# Minibinder variants against a phage DUF4326 protein

The target was a DUF4326 domain-containing protein from Pseudoalteromonas phage J2-1, possibly one domain of the full protein. The site was a largely helical surface, with hydrophobic side chains bordered by charged ones.

Target sequence: MKPEVINKYKEKGGVYIGRGSYWGNPYPINESIGDTREVVIAKYKHHLRKLYKEDKDKFMKELSKLSGNKLSCFCKPKPCHGDIIVEVWEILIGGHS

Starting 80-residue minibinder: SLYSEKEIFNLLEDKSEKELLKIAHAIINSSPKYKKKFKDAYMMAPYKITDTPADQLRKGLAIAASQDPDIENILMKQLQ

This is the structural model for those sequences.
């Protein structure tokens, strides 16, 4: 079942994906250097590939744990790195026949 | 494979993200071997900051199919 990103202030539970977790985005929004929300989310795509390259088995194990869970962060309704996690989950795990 | 990575990417240019997902899942569901090859191709492809989700799927599919003729055959069947 496809994970869904939720706002931690609006819903309890789920897997925490914010700063400090395995899924955290290491790129903070910083308008002074051009790191807008869009840019840091795009940089997170690269970060996920780094996690995969570092330990493919761990990456897939952690990704599989997200199935049937809500993904908790502070971002929604604004776009965030959680959207990228759901994207990758849908490609690599979703779509059983 | 009959087609290069670039040629396969171009064959996929007019496909929506949903169509590209269907192709990727056909490859993934065909065997554990092809699942592993596509997974590596998709996750380890050279990434541009401007790549859309569809662009990333096209890259993964193109790399995997160019490197494995059986994957290419599955992809081509889906395009028919």
């Amino acid at each position: 079942m496809k994970p869904e990103v939720i706002n931690k202030y609006k819903e309890k539970g789920g897997v925490y994906i914010g700063r400090g977790s395995y899924w955290g985005n290491p790129y903070p929004i910083n308008e002074s250097i051009g790191d807008t929300r869009e840019v840091v989310i795009a940089k997170y795509k690269h970060h996920l590939r780094k996690l995969y390259k570092e330990d493919k088995d761990k990456f897939m194990k952690e990704l599989s744990k997200l199935s049937g869970n809500k993904l908790s962060c502070f971002c929604k309704p604004k776009p965030c790195h959680g959207d990228i996690i759901v994207e990758v989950w849908e490609i690599l795990i979703g779509g059983h026949s | 494979s009959l087609y290069s990575e670039k040629e396969i990417f171009n064959l996929l240019e007019d496909k929506s993200e949903k169509e590209l997902l269907k192709i990727a899942h056909a490859i993934i569901n065909s065997s554990p071997k092809y699942k592993k090859k596509f997974k590596d191709a998709y996750m380890m492809a050279p990434y541009k900051i401007t790549d859309t989700p569809a662009d990333q799927l096209r890259k993964g599919l193109a790399i995997a199919a160019s490197q494995d003729p059986d994957i290419e055959n599955i992809l081509m069947k889906q395009l028919q």

The starting binder lay mainly against the target's Tyr52, Ile91 and Leu92, with Arg49, Lys56, Glu87 and Glu90 around them. All structures and binding effects here were predicted by computation, not measured. Each variant was compared with the parent sequence, the best design up to that point. Mutations always refer to the binder.

## 1. Positions 39 and 77

Mutating lysine 39 to methionine and lysine 77 to asparagine strengthened the modelled interaction. Met39 lay against the target's Met60 and Leu92, as the lysine had, and an uncharged chain plausibly suited those hydrophobic neighbours better. Position 77 had no lasting contact in either form, though its effect was not separated. This variant became the parent sequence.

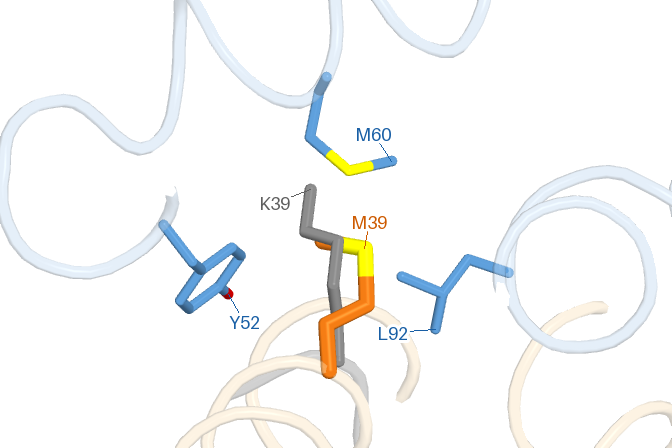
Lysine 39 to methionine beside the target's Tyr52, Met60 and Leu92, with the old side chain gray, the new one orange and target residues blue. The close-ups each come from a single predicted structure, whose polar contacts are dashed; the text counts only contacts that most of the models share.

## 2. Positions 42 and 56

With tyrosine 42 to proline and glutamine 56 to methionine, the modelled interaction became far weaker, and no reliable placement was found. Tyr42 had rested on the target's Ile91, while Gln56 had only grazed Lys45 and Glu87. Proline removed the ring and probably disturbed the binder's third helix.

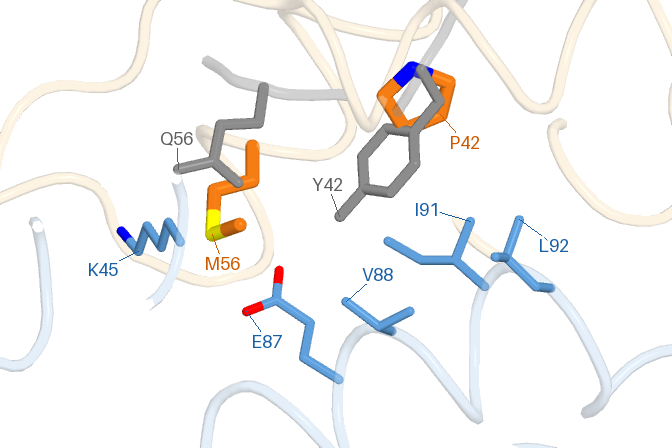
Tyrosine 42 to proline and glutamine 56 to methionine, with the target's Lys45, Glu87 and Ile91.

## 3. Positions 38 and 40

Phenylalanine 38 to asparagine and aspartate 40 to serine greatly weakened the modelled interaction, leaving the binder's position uncertain. Phe38 had covered the target's Ile91, and Asp40 had made a hydrogen bond to Tyr52 and a salt bridge with Lys56. Losing either the ring or the charge could have contributed.

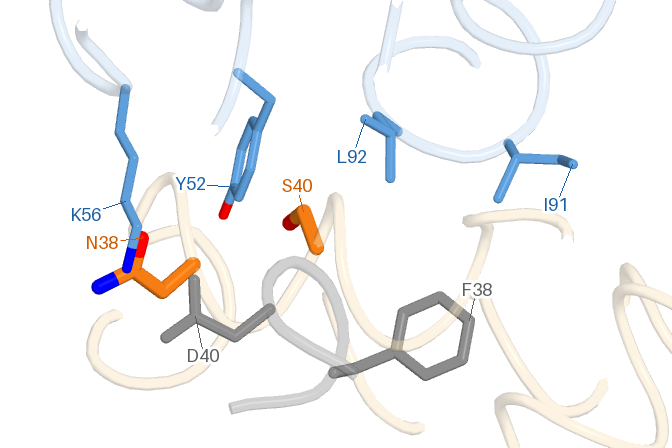
Phenylalanine 38 to asparagine and aspartate 40 to serine, laid onto the parent's pose beside the target's Tyr52, Lys56 and Ile91.

## 4. Positions 28 and 35

The variant with isoleucine 28 to glutamate and lysine 35 to proline had a weaker modelled interaction. Glu28 brushed the target's Ile91 and Leu92, as isoleucine had, and also His96. Pro35 lost the lysine's light contact with Leu92. A charge beside hydrophobic residues and a proline in a helix were both plausible costs.

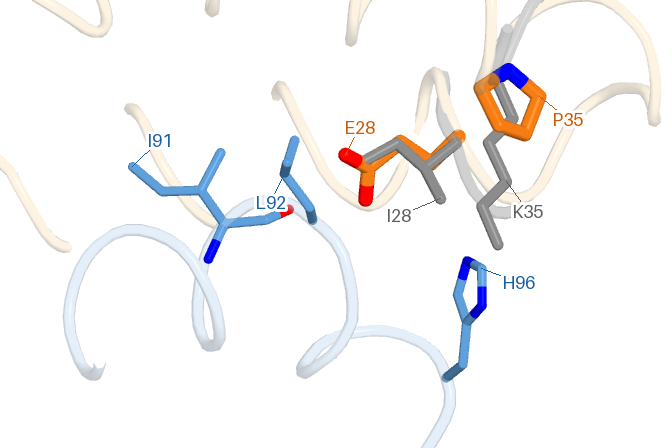
Isoleucine 28 to glutamate and lysine 35 to proline near the target's Ile91, Leu92 and His96.

## 5. Positions 25 and 43

After histidine 25 to asparagine and methionine 43 to alanine, the modelled interaction was much weaker, with no dependable binding arrangement. His25 had hydrogen-bonded to the target backbone at Glu90, Ile91 and Gly95. Met43 had reached Tyr52, Phe59 and Leu92, a hydrophobic patch that alanine was probably too short to fill.

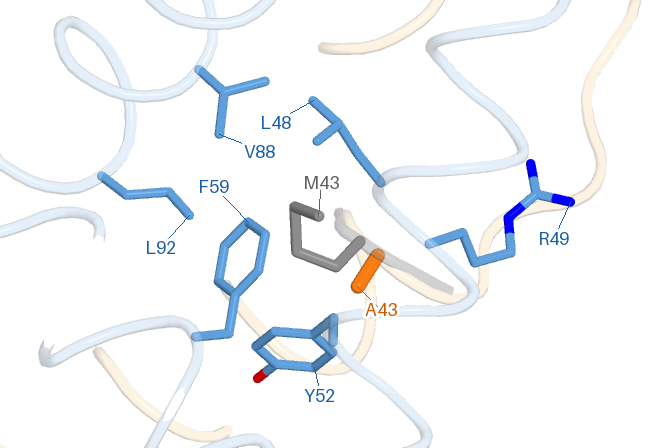
Methionine 43 to alanine, laid onto the parent's pose among the target's Tyr52, Phe59, Val88 and Leu92.

## 6. Positions 42 and 49

Tyrosine 42 to glutamate and isoleucine 49 to valine weakened the modelled interaction. Position 42 still met the target's Ile91, and position 49 still met Ala42, so the contacts alone did not explain this. A carboxylate may have been a poorer cover for Ile91 than an aromatic ring.

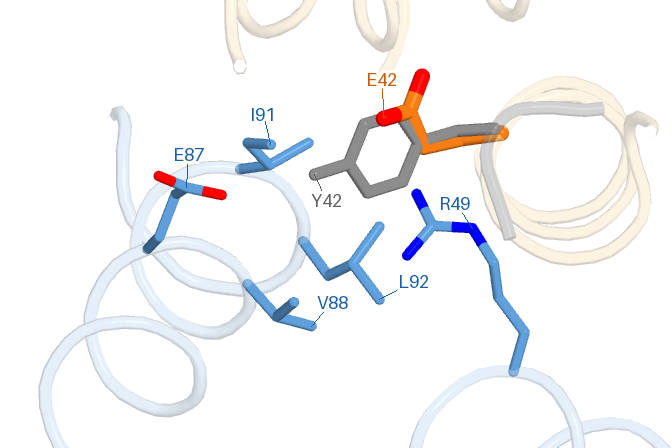
Tyrosine 42 to glutamate beside the target's Glu87, Val88 and Ile91.

## 7. Positions 25 and 44

The modelled interaction weakened with histidine 25 to glycine and methionine 44 to aspartate. Gly25 gave up the histidine's hydrogen bonds to the target backbone and merely skimmed His96. Asp44 traded packing against the target's Tyr52 and Lys53 for a salt bridge with Lys53, which apparently did not offset the losses.

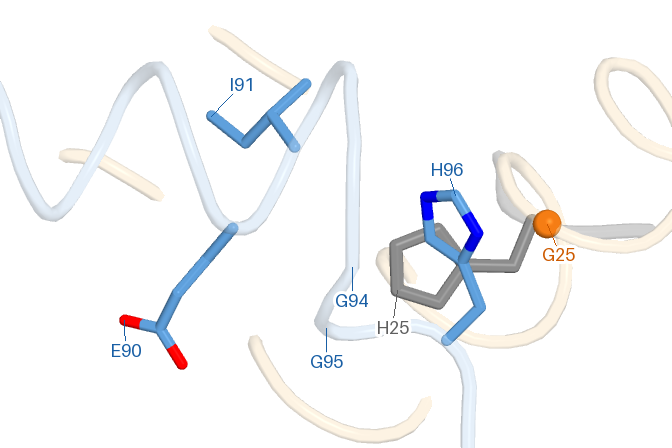
Histidine 25 to glycine, with the target's Glu90, Ile91, Gly95 and His96.

## 8. Positions 56 and 57

Glutamine 56 to methionine and leucine 57 to isoleucine made the modelled interaction stronger. Met56 lightly touched the target's Arg49 instead of Lys45 and Glu87, Ile57 kept the contact with Ile91, and the binder's Tyr47 gained one with His46. These small shifts offered no clear explanation, although tolerance of Met56 pointed to proline as the problem in variant 2. Both mutations entered the parent sequence.

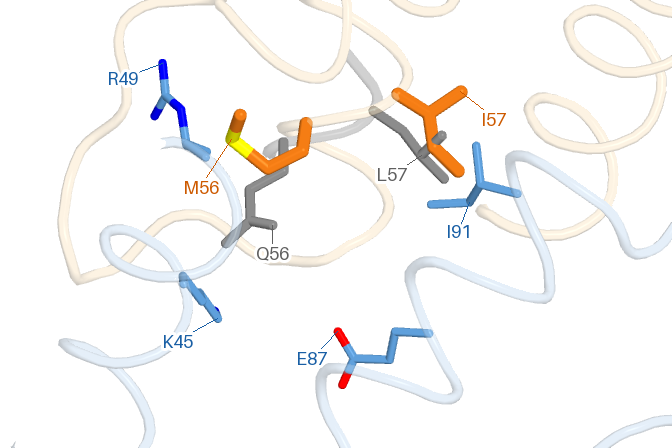
Glutamine 56 to methionine and leucine 57 to isoleucine, with the target's Lys45, Arg49, Glu87 and Ile91.

## 9. Positions 35 and 36

Mutating lysine 35 to glutamate and lysine 36 to glutamate made the modelled interaction far stronger. Lys35 had only grazed the target's Leu92, and Lys36 had sat near the like-charged Lys56. Both glutamates formed salt bridges with Lys56. Glu35 also hydrogen-bonded to Tyr52 and lay against Leu92, while Glu36 packed against Tyr52.

The binder shifted on the target, and its Asp40 left Tyr52 and Lys56. Relief of repulsion and the new fit may both have helped. This became the parent sequence.

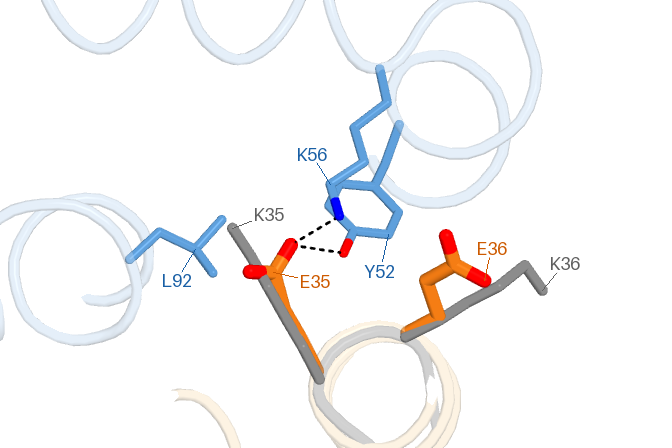
Lysine 35 to glutamate and lysine 36 to glutamate near the target's Tyr52, Lys56 and Leu92, with the old binder laid onto the new pose.

## 10. Positions 17 and 44

Glutamate 17 to lysine and methionine 44 to serine left the modelled interaction about the same. Lys17 turned like-charge encounters with the target's Glu87 and Glu90 into salt bridges, but approached the positive Lys2. Ser44 kept only a trace of methionine's packing against His46 and Arg49. Gains and losses may have cancelled, and the parent sequence was retained.

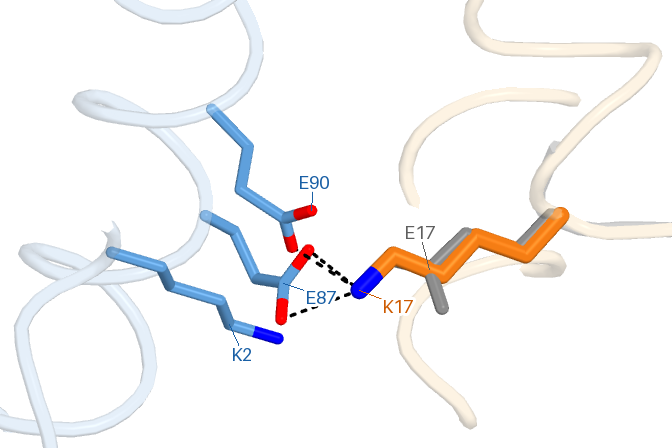
Glutamate 17 to lysine among the target's Lys2, Glu87 and Glu90.

## 11. Positions 10 and 57

The modelled interaction hardly changed with asparagine 10 to glutamate and isoleucine 57 to leucine. Position 10 made no persistent target contact either way. Leu57 kept the contact with the target's Glu87 and added Ile91, without evident benefit.

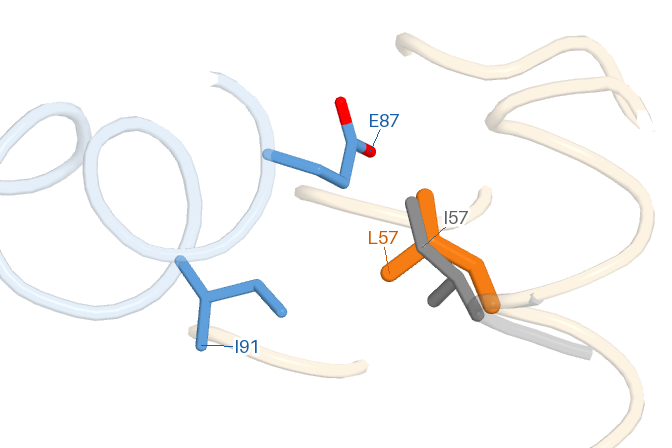
Isoleucine 57 to leucine beside the target's Glu87 and Ile91.

## 12. Positions 57 and 75

Pairing isoleucine 57 to leucine with leucine 75 to phenylalanine gave an essentially unchanged modelled interaction. Leu57 again reached the target's Glu87 and Ile91, and position 75 stayed off the interface. Leucine and isoleucine thus seemed interchangeable at 57 in this pose.

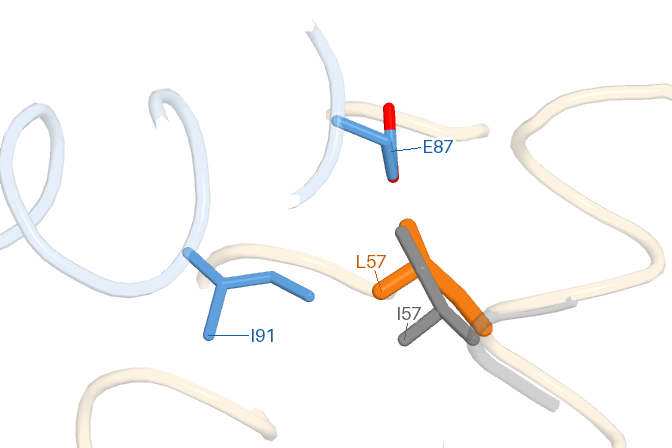
Isoleucine 57 to leucine, with the target's Glu87 and Ile91.

## 13. Positions 40 and 44

With aspartate 40 to glutamate and methionine 44 to isoleucine, the modelled interaction held steady. Glu40 preserved the salt bridge that Asp40 now made with the target's Arg49, and Ile44 preserved packing against His46 and Arg49. Each replacement offered much the same chemistry as before.

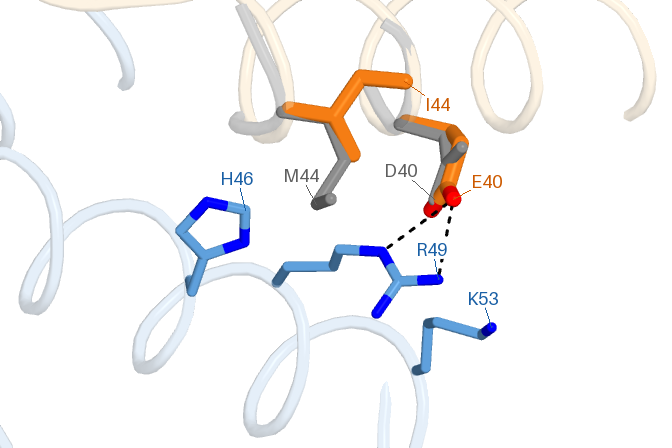
Aspartate 40 to glutamate and methionine 44 to isoleucine near the target's His46, Arg49 and Lys53.

## 14. Positions 17 and 35

Glutamate 17 to lysine and glutamate 35 to arginine had little net effect on the modelled interaction. Lys17 again paired with the target's Glu87 and Glu90. Arg35 lost the salt bridge with Lys56 but kept the Tyr52 hydrogen bond and Leu92 contact, while the binder's Glu36 gained a hydrogen bond to Tyr52. A negative charge at 35 appeared dispensable in this combination.

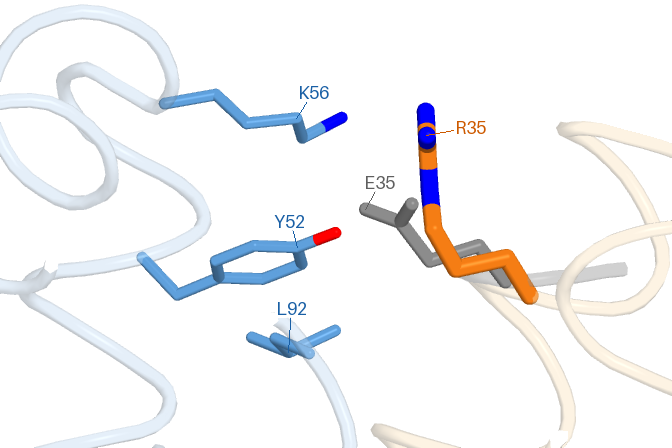
Glutamate 35 to arginine beside the target's Tyr52, Lys56 and Leu92.

## 15. Positions 17 and 28

The modelled interaction stayed level after glutamate 17 to aspartate and isoleucine 28 to serine. The shorter Asp17 withdrew from the target's Glu87 and Glu90. Ser28 only brushed Ile91, where isoleucine had packed against both Ile91 and Leu92. Reduced repulsion may have balanced reduced packing, or neither mattered much.

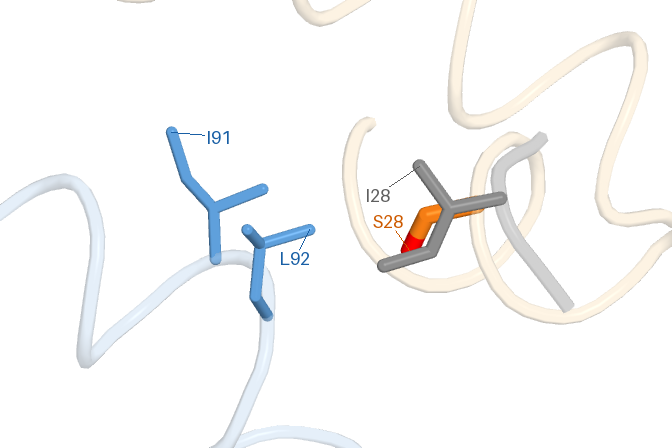
Isoleucine 28 to serine near the target's Ile91 and Leu92.

## 16. Positions 38 and 45

Phenylalanine 38 to glutamine and alanine 45 to asparagine produced a weaker modelled interaction. Asn45 kept the backbone hydrogen bond to the target's Lys45 and added another, but Gln38 lost the contact with Ile91. As in variant 3, a polar replacement for Phe38 accompanied a decline, suggesting that its hydrophobic ring mattered.

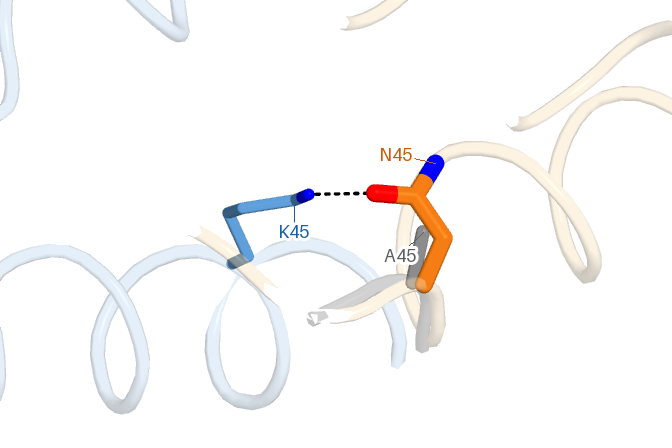
Alanine 45 to asparagine beside the target's Lys45.

## 17. Positions 38 and 47

With phenylalanine 38 to tryptophan and tyrosine 47 to histidine, the modelled interaction weakened sharply. Trp38 still lay on the target's Ile91. Tyr47 had spanned the target's Glu38, Ile41, Ala42 and Lys45, whereas the smaller His47 reached only Ile41 and Lys45. That lost coverage was a likely cost, though tryptophan's bulk could also have interfered.

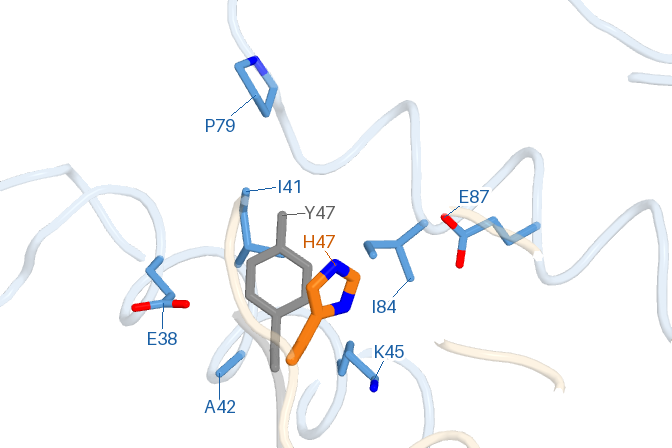
Tyrosine 47 to histidine against the target's Glu38, Ile41, Ala42 and Lys45.

## 18. Positions 35 and 36

Glutamate 35 to tryptophan and glutamate 36 to leucine left the modelled interaction roughly where it was. Both salt bridges with the target's Lys56 disappeared. Instead, Trp35 lay across Tyr52, Lys56 and Leu92, Leu36 met Tyr52, and the binder's residues 39 and 40 gained hydrogen bonds to Tyr52. These contacts apparently substituted for charge pairing, so the gain in variant 9 may have owed much to removing the lysines.

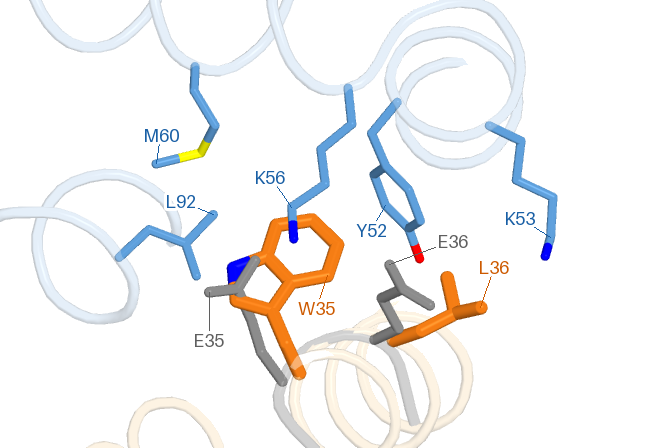
Glutamate 35 to tryptophan and glutamate 36 to leucine, with the target's Tyr52, Lys56 and Leu92.

## 19. Positions 21 and 49

Leucine 21 to tyrosine and isoleucine 49 to methionine brought no appreciable change in the modelled interaction. Tyr21 occupied the same patch on the target's Glu90 and Ile91. Met49 kept its contacts with Arg37 and Glu38, including a backbone hydrogen bond, but lost Pro79. Both positions seemed to accept another large, uncharged side chain.

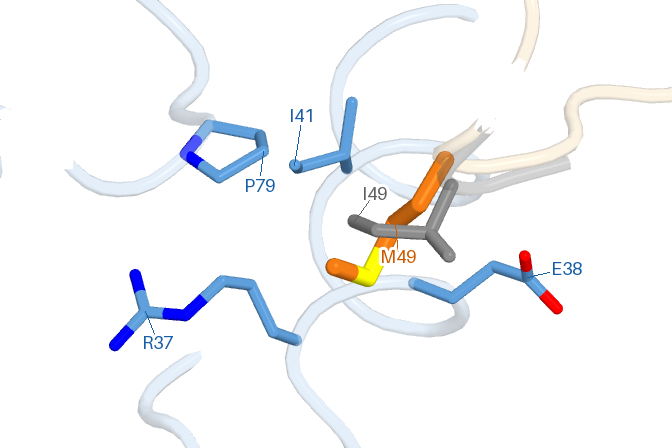
Isoleucine 49 to methionine near the target's Arg37, Glu38 and Pro79.

## What the predictions favored

The best design was variant 9, carrying Glu35, Glu36, Met39, Met56, Ile57 and Asn77. Its modelled interaction was far stronger than that of the starting binder, and its interface was predicted with confidence.

Final sequence: SLYSEKEIFNLLEDKSEKELLKIAHAIINSSPKYEEKFMDAYMMAPYKITDTPADMIRKGLAIAASQDPDIENILMNQLQ

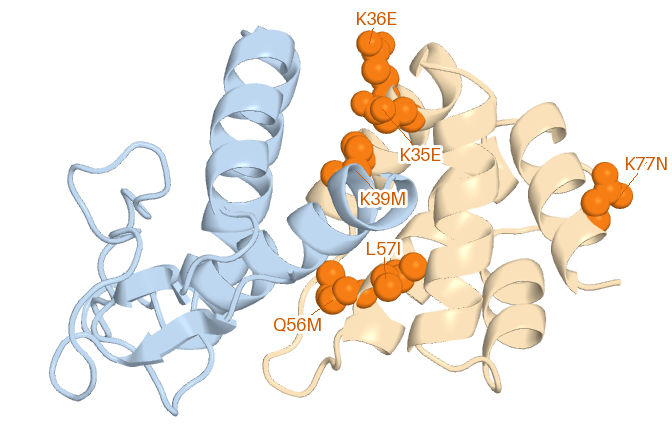
The final complex, with the target pale blue, the binder pale orange and side chains that differ from the start as orange spheres.

Because mutations came in pairs, single-position preferences remained inferences. The predictions favored hydrophobic cover over the target's Val88, Ile91 and Leu92, supplied chiefly by the binder's Phe38, Met39, Tyr42 and Met43. They also favored His25 hydrogen-bonding to the target backbone at Glu90 and Ile91, and Tyr47 spanning the target helix from Glu38 to Lys45.

Near the target's Tyr52 and Lys56, binder positions 35 and 36 did well as either a glutamate pair or a bulky hydrophobic pair. Either acidic residue at 40 could pair with the target's Arg49. Positions 17, 21, 28, 44, 49 and 57 allowed some variation in the final pose.

The changes to avoid, on these predictions, were a lysine pair beside the target's Lys56, prolines in the binder's third helix, polar replacements for Phe38 or Tyr42, and smaller side chains at 25, 43 or 47.